# A nanobody against an ABM domain protein

The target, an ABM domain-containing protein from Alphaproteobacteria: MYARIAEFQSTSKVNCDMIIAFFQNVMIPRNIKNGQLSCEVYRVSETTGFVISSFKNKADATKVMKIMADELNEVKGNTKIKLIEGERIFRIDQ

The starting nanobody: QVQLQESGGGLVQAGGSLRLSCAASGRTSSINAYGWFRQAPGKEREFVAAIERRGDFENYADSVKGRFTISRDNAKNTVYLQMNSLKPEDTAVYYCAAMGFNKGREVYSYWGQGTQVTVSS

Structure prediction before any mutation:
């Protein structure tokens, strides 16, 4: 099992709402269809949140990221994303 | 940068139809998805519909499913919203939206200026 956490910080509430809506209605369903196992979206504030994504392995996580890849590195964004990811080394449930 | 310009709004009777257009210009090749949002007086802006720029995914708010259809023409960089069976509660300013990613781990999101749709009973 492999996880990716994407923290996001938008410049305004309306931009944050838009990005969450696009993730929920387009990107996440597409990613699940292409091998992502689960996705959870968390709202921290009006302009911040994070997404927890799970995958069977790192290769699947890489495949899904390539589907979402951009090609214009000079375009300035109005929402910043910080990614961390890794292998699951422990799990326990109630 | 990306600029979005809506057109096609107006006054229509309940049960009528309208087609909204949104022309995108600028660096549109990096857009991942287009969408429509709406804002009624005194309410927050709400999701209406979204479509991938590439691929087959489209999705709708429950309140418009079966009545509204989103579509795109990538050769013209234009996205459309076909609105059928309009109801007075569909009265709002409709905003075109676009979202994309860049290599710097940033999301850019763009709004149009909005077009008024008024549905009279």
């Amino acid at each position: 099992m492999y996880a990716r956490i994407a923290e996001f910080q938008s410049t305004s509430k309306v931009n944050c709402d838009m990005i969450i809506a696009f993730f929920q209605n387009v990107m996440i369903p597409r990613n699940i269809k292409n091998g992502q196992l689960s996705c959870e979206v968390y709202r921290v504030s009006e302009t911040t949140g994070f997404v927890i994504s799970s995958f069977k392995n790192k290769a699947d996580a890489t495949k899904v990221m390539k589907i979402m890849a951009d090609e214009l590195n000079e375009v300035k964004g109005n929402t910043k994303i910080k990614l961390i990811e890794g292998e699951r080394i422990f799990r326990i449930d109630q | 940068q990306v600029q979005l310009q809506e057109s096609g709004g107006g006054l229509v009777q309940a049960g009528g139809s309208l087609r909204l257009s949104c022309a995108a210009s600028g660096r549109t090749s990096s857009i991942n998805a287009y969408g429509w949002f709406r804002q009624a007086p005194g309410k927050e802006r709400e999701f209406v519909a979204a479509i991938e720029r590439r691929g087959d995914f489209e999705n709708y708010a429950d309140s418009v499913k079966g009545r509204f259809t989103i579509s795109r023409d990538n050769a013209k960089n234009t996205v459309y919203l076909q609105m059928n069976s309009l109801k007075p509660e569909d009265t709002a300013v409709y905003y075109c939206a676009a979202m994309g990613f860049n290599k710097g781990r940033e999301v850019y999101s763009y709004w149009g200026q909005g077009t008024q749709v008024t549905v009279s009973s």

The site spans a target helix bearing Met18, Phe22, Val26 and Arg30, a helical patch around Met68, and a loop leading into the strand from Asn78 to Leu83. The nanobody meets it with its framework and all three binding loops, CDR1 to CDR3. Numbering is sequential along each chain and follows no antibody scheme. Every structure and every effect on binding described here comes from a computer model, with nothing measured. Mutations are always in the binder, and each variant is built from the running best.

## The CDR3 flanks and CDR2

The first variant has alanine in place of Ser109, a CDR3 residue that touches target Met18 and hydrogen-bonds to target Asn78. Predicted affinity decreases relative to the starting design. Alanine keeps the backbone bond to Asn78 and adds contact with target Ile19, but the side-chain bond is gone, suggesting that the hydroxyl is useful.

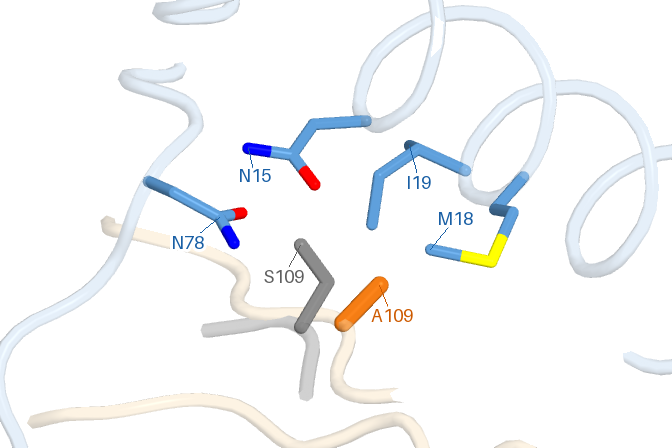
Alanine in place of Ser109 near target Met18, Ile19 and Asn78, with the old side chain gray, the new one orange and target residues blue. Here and below, any dashes link polar atoms that lie close in one sampled model; a bond that most other predictions lack is treated as absent in the text.

Next come glycine in place of Asn32, aspartate in place of Asn59 and asparagine in place of Tyr108. Asn32 grazes target Met27 and Met68, Asn59 hydrogen-bonds to target Asn25, and Tyr108 rests on target Val75 and Gly77. This binder is a far weaker predicted hit. Asp59 loses the hydrogen bonds and Asn108 only brushes the loop; either loss could contribute.

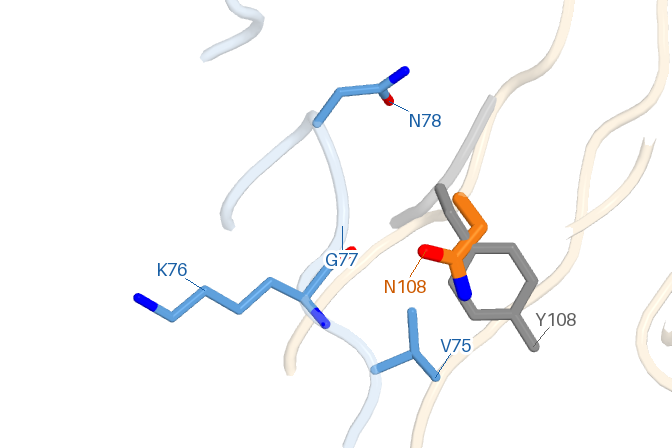
Asparagine in place of Tyr108, beside target Val75 to Asn78.

Glutamine in place of Asn102 lengthens a CDR3 side chain that hydrogen-bonds to the backbone of target Val75. The modelled strength of binding shrinks. Glutamine keeps that bond and also touches target Asn73, so the contacts do not explain the decline.

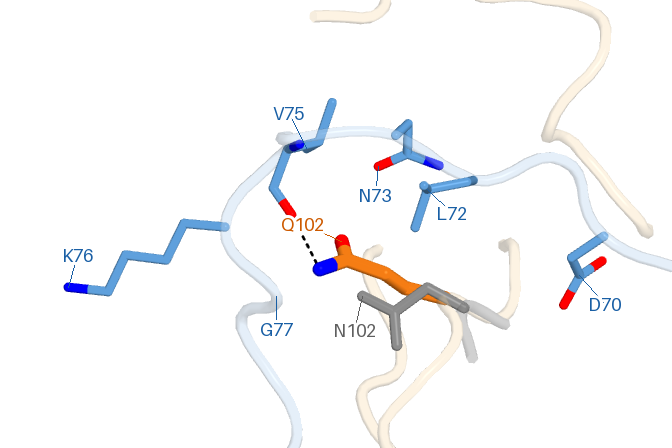
Glutamine in place of Asn102, near target Asn73 and Val75.

A CDR2 variant carries proline in place of Glu52, glutamate in place of Arg54 and asparagine in place of Gly55. Of the old residues, only Glu52 holds the target steadily, touching Val26 and forming a salt bridge with Arg30. The variant is predicted to be much the weaker binder, and the model cannot place it reliably. Proline cannot form the salt bridge, and the mutations together may distort the loop.

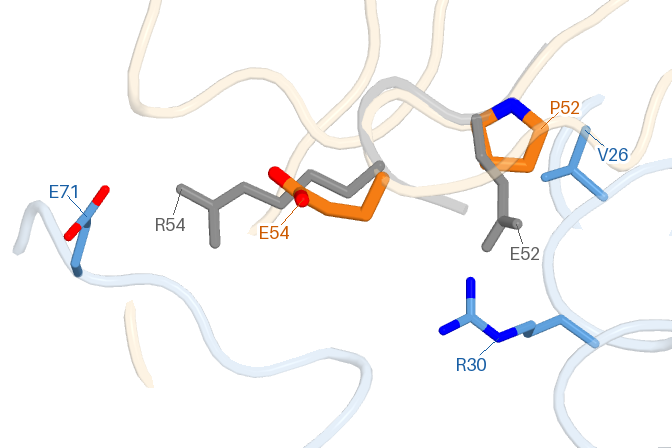
Proline in place of Glu52 and glutamate in place of Arg54, laid onto the earlier design's pose near target Val26, Arg30 and Glu71.

## The helical faces

Isoleucine in place of Phe101 alters a CDR3 contact with target Phe23 and Met68. Affinity is estimated to be higher than that of the running best, and Ile101 is carried forward. It keeps both partners and adds target Met27 and Ala69. A compact, branched side chain probably fits this hydrophobic patch better than a flat ring.

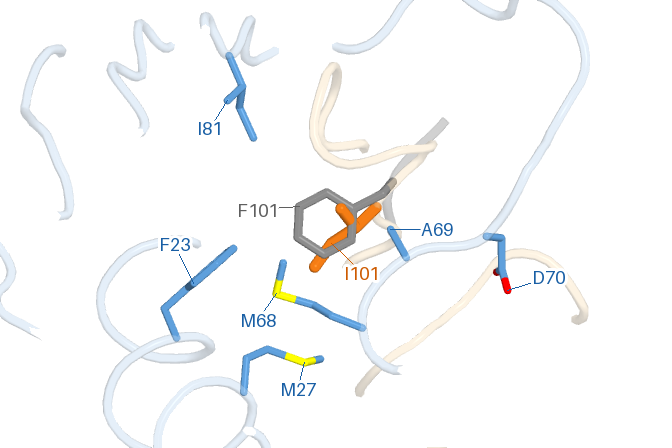
Isoleucine in place of Phe101, among target Phe23, Met27, Met68 and Ala69.

The next variant has proline in place of Ile51, tyrosine in place of Asn59 and leucine in place of Gly104. Ile51 and Gly104 only skim the target, while Asn59 bonds to target Asn25. The likely effect is that binding gets much weaker. Tyr59 trades those bonds for contact with target Pro29, and the other new residues find no steady partner. Proline may also disturb the start of CDR2.

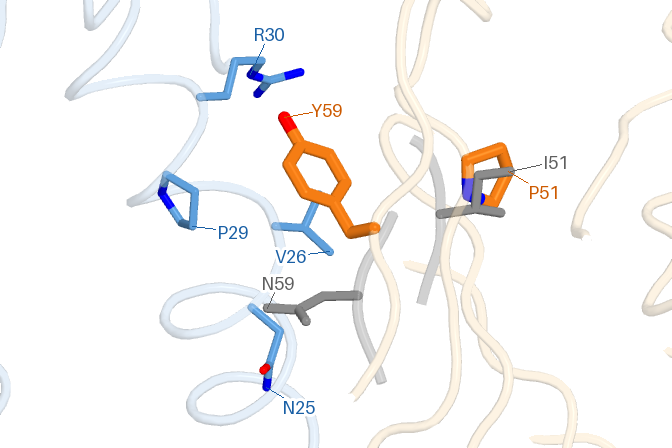
Tyrosine in place of Asn59 and proline in place of Ile51, near target Asn25, Val26 and Pro29.

Isoleucine in place of Phe57 changes a CDR2 residue now resting on target Pro29. Predicted affinity increases, and this variant becomes the running best. Isoleucine reaches target Arg30 as well, and may nestle more closely against the nonpolar parts of both residues.

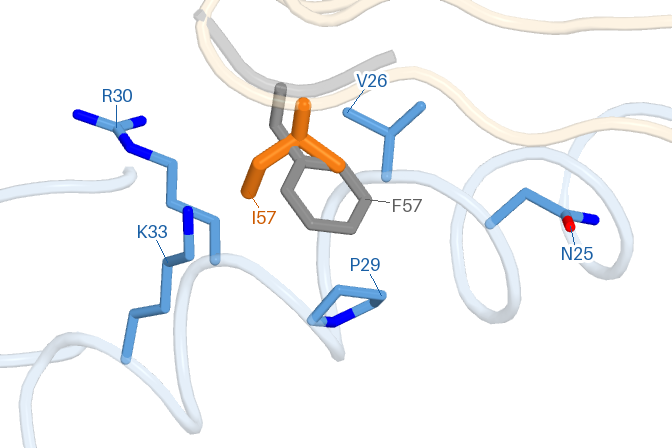
Isoleucine in place of Phe57, near target Pro29, Arg30 and Lys33.

Threonine in place of Ile31 alters a CDR1 position with no steady target contact. The binder is a comparable predicted hit, and the mutation is not kept. Threonine also stays clear of the target, which probably explains the tolerance.

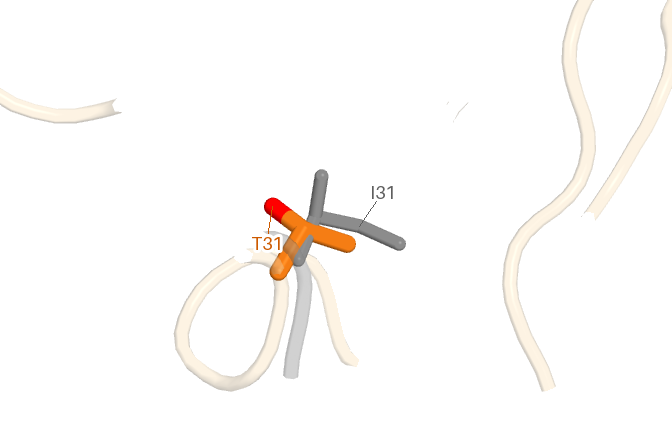
Threonine in place of Ile31, with no target residue close enough to draw.

Another variant combines tyrosine in place of Asn32, serine in place of Arg53 and valine in place of Lys103. At this stage Asn32 touches target Met27 and bonds to the Met68 backbone, Arg53 pairs with target Asp70, and Lys103 touches target Ala69. The modelled strength of binding grows, and all three are carried forward. Tyr32 covers target Val26 and Met27, while Val103 lies against target Met65, Met68 and Ala69. Ser53 gives up its salt bridge, and binder Asp56 gains one with target Arg30. Added hydrophobic contact plausibly helps, though no single mutation can be credited.

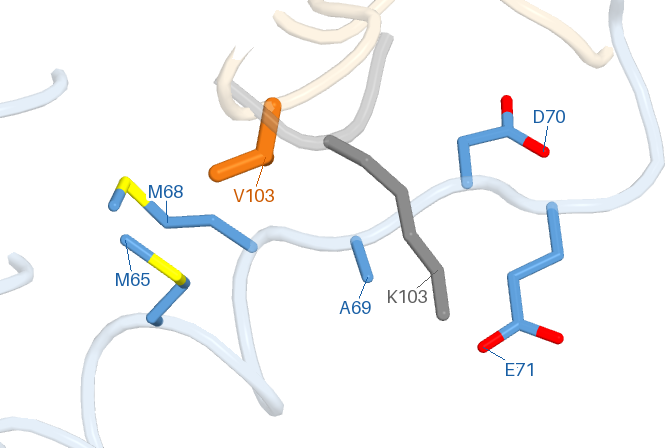
Valine in place of Lys103, beside target Met65, Met68 and Ala69.

Next are glycine in place of Ala50, glutamate in place of Asp56 and proline in place of Val107. Ala50 touches target Phe22, Asp56 pairs with target Arg30, and Val107 lies on target Ile19, Thr79 and Ile81 while bonding to the strand's backbone. The variant is predicted to be the weaker binder. Pro107 retains strand pairing but exchanges Ile19 for Phe23, and the Phe22 contact and Asp56 salt bridge vanish. Any of these changes could be responsible.

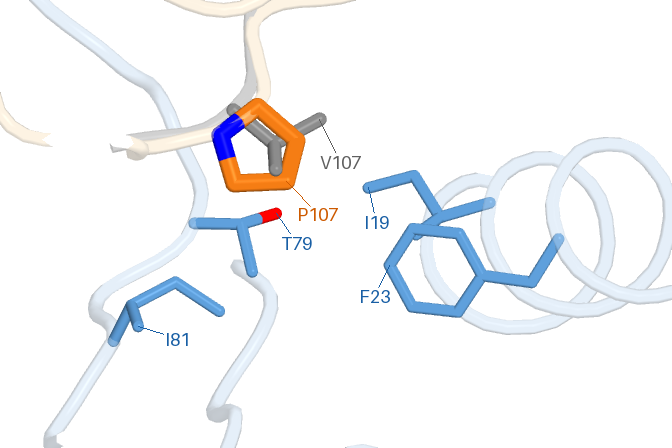
Proline in place of Val107, among target Ile19, Phe23, Thr79 and Ile81.

Tyrosine in place of Arg27, proline in place of Glu52 and leucine in place of Ile101 are tried together. The old residues respectively bond to target Asn73, pair with target Arg30 and touch target Met27. Affinity is estimated to be far lower than that of the running best. Leu101 keeps its contact, but Tyr27 loses its partner and neither salt bridge to Arg30 survives. Both variants containing Pro52 fare badly, which casts suspicion on it without isolating it.

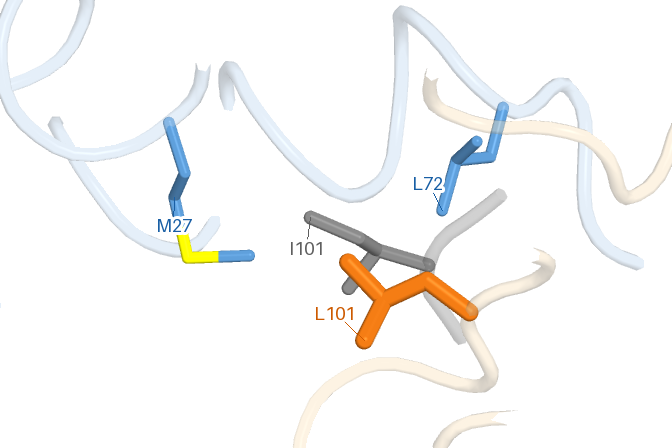
Leucine in place of Ile101, beside target Met27 and Leu72.

## CDR3 along the target's loop and strand

Tyrosine in place of Asn102 enlarges a residue that now has no steady target contact. The likely effect is that binding gets weaker. Tyrosine reaches target Asn73, while neighboring binder Val103 loses target Met65 and Met68. Together with the glutamine result, this suggests that extra size here unsettles CDR3.

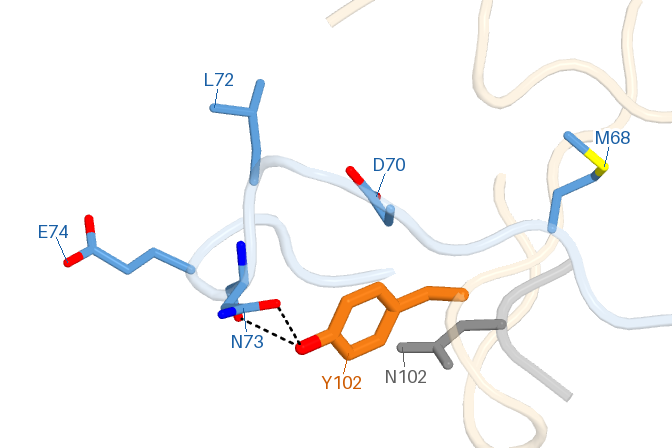
Tyrosine in place of Asn102, near target Leu72, Asn73 and Glu74.

The next variant has serine in place of Gly104, isoleucine in place of Arg105 and arginine in place of Ser109. Gly104 grazes the target strand, Arg105 pairs backbone to backbone with target Ile81, and Ser109 bonds to target Asn78. Predicted affinity roughly matches the running best, which stays unchanged. Ser104 bonds through backbone to target Lys80, Ile105 adds contact with target Met65, Ile81 and Leu83, and Arg109 hydrogen-bonds to target Thr11 and Asn15. These gains may be offset by lost Asn78 bonds and by binder Val103 leaving its patch.

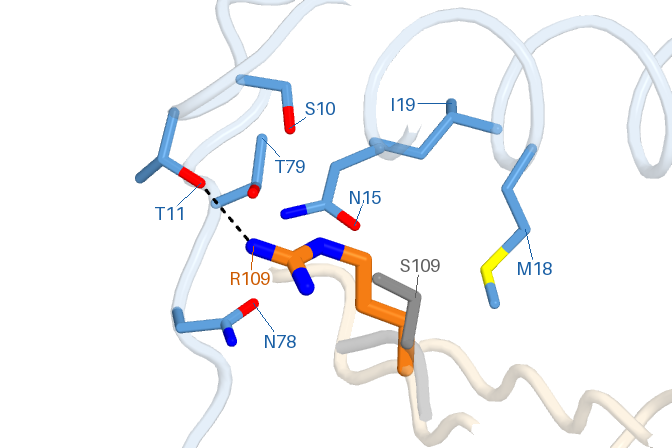
Arginine in place of Ser109, near target Thr11, Asn15, Met18 and Asn78.

Tryptophan in place of Tyr32, histidine in place of Tyr108 and isoleucine in place of Ser109 follow. Tyr32 covers target Val26 and Met27, Tyr108 touches target Val75 and Gly77 and bonds to Asn73, and Ser109 bonds to target Asn78. This binder is a far weaker predicted hit. Trp32 keeps the same partners, but His108 loses Asn73 and Val75, and Ile109, like alanine, has no side-chain hydrogen bond. The CDR3 losses offer a plausible explanation.

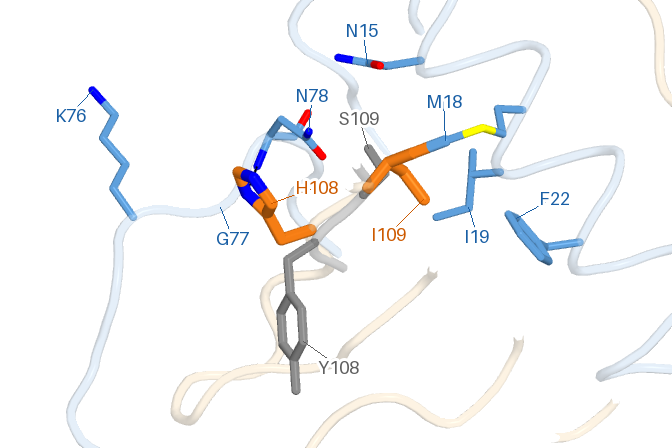
Histidine in place of Tyr108 and isoleucine in place of Ser109, near target Met18, Ile19, Gly77 and Asn78.

Asparagine in place of Ile101 puts a polar group where the binder touches target Met27. The modelled strength of binding shrinks. Asparagine loses that contact and only brushes target Met68, consistent with a patch that prefers a hydrophobic partner.

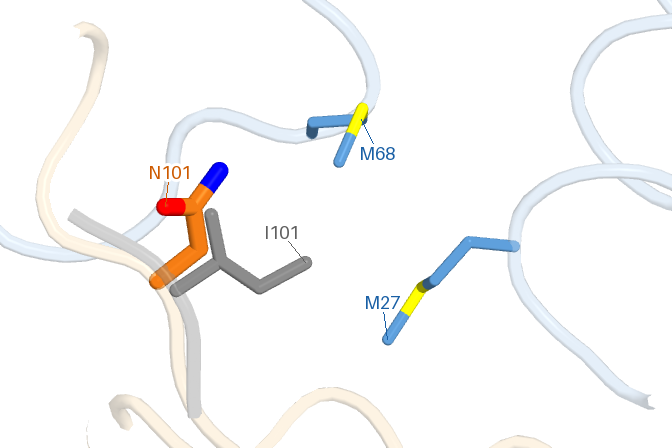
Asparagine in place of Ile101, near target Met27 and Met68.

Another variant has aspartate in place of Glu52, leucine in place of Arg105 and lysine in place of Tyr108. The old residues respectively engage target Val26 and Arg30, the Ile81 backbone, and the loop around Val75. It is predicted to be the weaker binder. The shorter Asp52 keeps the salt bridge but loses Val26, Leu105 adds contact with target Ile81 and Leu83, and Lys108 scarcely reaches the loop.

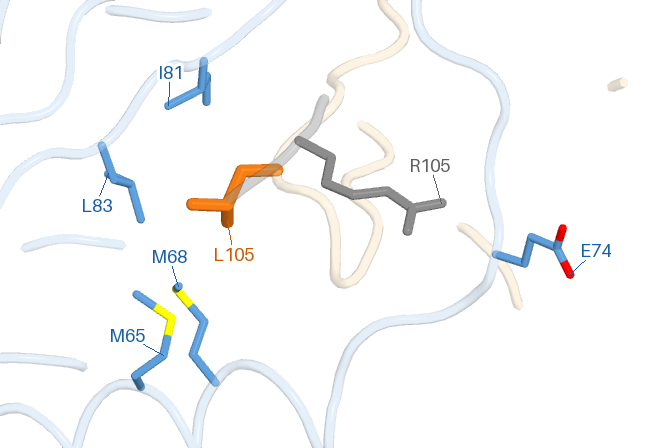
Leucine in place of Arg105, near target Met65, Ile81 and Leu83.

Leucine in place of Arg105 is then tried alone, at the residue paired with the backbone of target Ile81. Affinity is estimated to be close to that of the running best, and the mutation is not kept. The pairing survives, and leucine's added contact with target Ile81 and Leu83 brings no clear benefit. The preceding decline therefore probably involves Asp52, Lys108 or both.

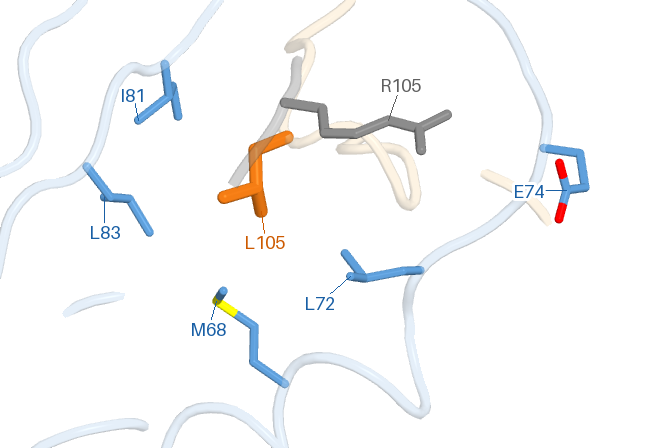
Leucine alone in place of Arg105, beside target Ile81 and Leu83.

## The surface around target Val26

Arginine in place of Tyr32 changes the CDR1 residue covering target Val26 and Met27. The likely effect is that binding gets neither stronger nor weaker, and tyrosine stays. Arginine loses Val26 but keeps Met27, bonds to the backbone of target Ile67 and Met68, and forms a salt bridge with target Asp70. Polar contacts apparently compensate for lost packing.

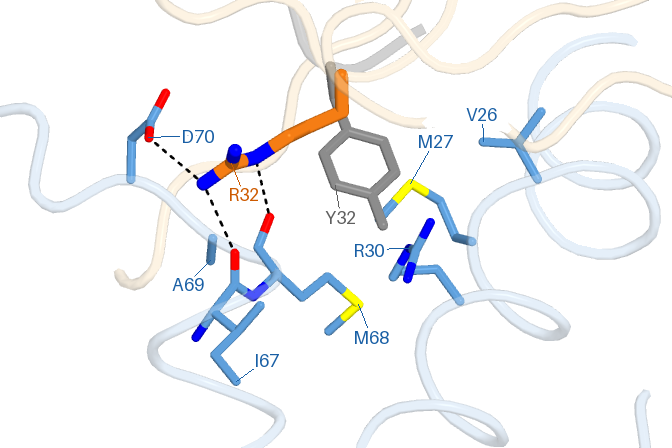
Arginine in place of Tyr32, near target Met27, Ile67, Met68 and Asp70.

Valine in place of Ala33, tryptophan in place of Ile57 and valine in place of Arg105 come together. Ala33 touches target Phe22 and Val26, Ile57 now lies on target Pro29, Arg30 and Lys33, and Arg105 pairs with target Ile81. Predicted affinity decreases sharply. These contacts persist and Trp57 adds others, but binder Asp56 loses target Arg30 and binder Tyr32 loses target Val26. Crowding by the larger residues at 33 and 57 is a possible cause.

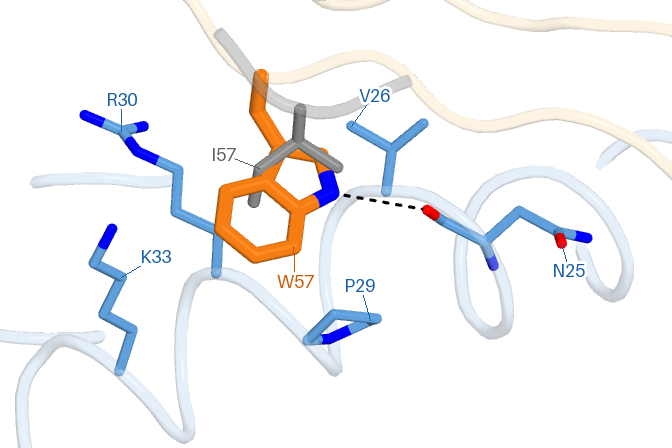
Tryptophan in place of Ile57, along target Asn25, Val26, Pro29, Arg30 and Lys33.

## The complex as a whole

The best design carries Tyr32, Ser53, Ile57, Ile101 and Val103. It is predicted to bind far better than the start, with a confidently modelled interface.

Its sequence: QVQLQESGGGLVQAGGSLRLSCAASGRTSSIYAYGWFRQAPGKEREFVAAIESRGDIENYADSVKGRFTISRDNAKNTVYLQMNSLKPEDTAVYYCAAMGINVGREVYSYWGQGTQVTVSS

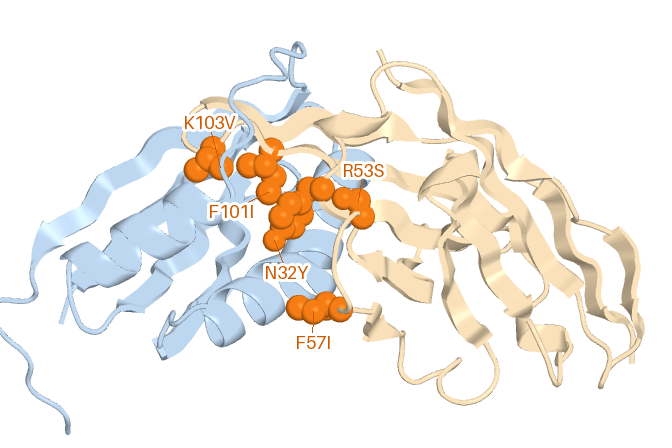
The final complex, with the target pale blue, the binder pale orange and side chains that differ from the start as orange spheres.

The predictions favor a hydrophobic center, with binder Phe37, Ala97, Met99 and Trp111 covering the target helix around Met18 and Phe22, although these positions are never varied. The clearest preferences are for isoleucine over phenylalanine at binder positions 57 and 101, facing target Pro29 and Met27 respectively. Val103 belongs to an improved combination, but its own contribution is uncertain. Position 32 accepts tyrosine or arginine.

Around this center, the predictions favor keeping binder Glu52 and Asp56 against target Arg30, Asn59 against target Asn25, and Tyr108 on the target loop, though this evidence comes from combined mutations. Binder residues 105 and 107 pair with the target strand through their backbones, and position 109 appears to want a side chain that can hydrogen-bond. The predictions argue against a larger residue at 102 or a polar one at 101 and, less directly, against proline in CDR2 or added bulk at 33 and 57.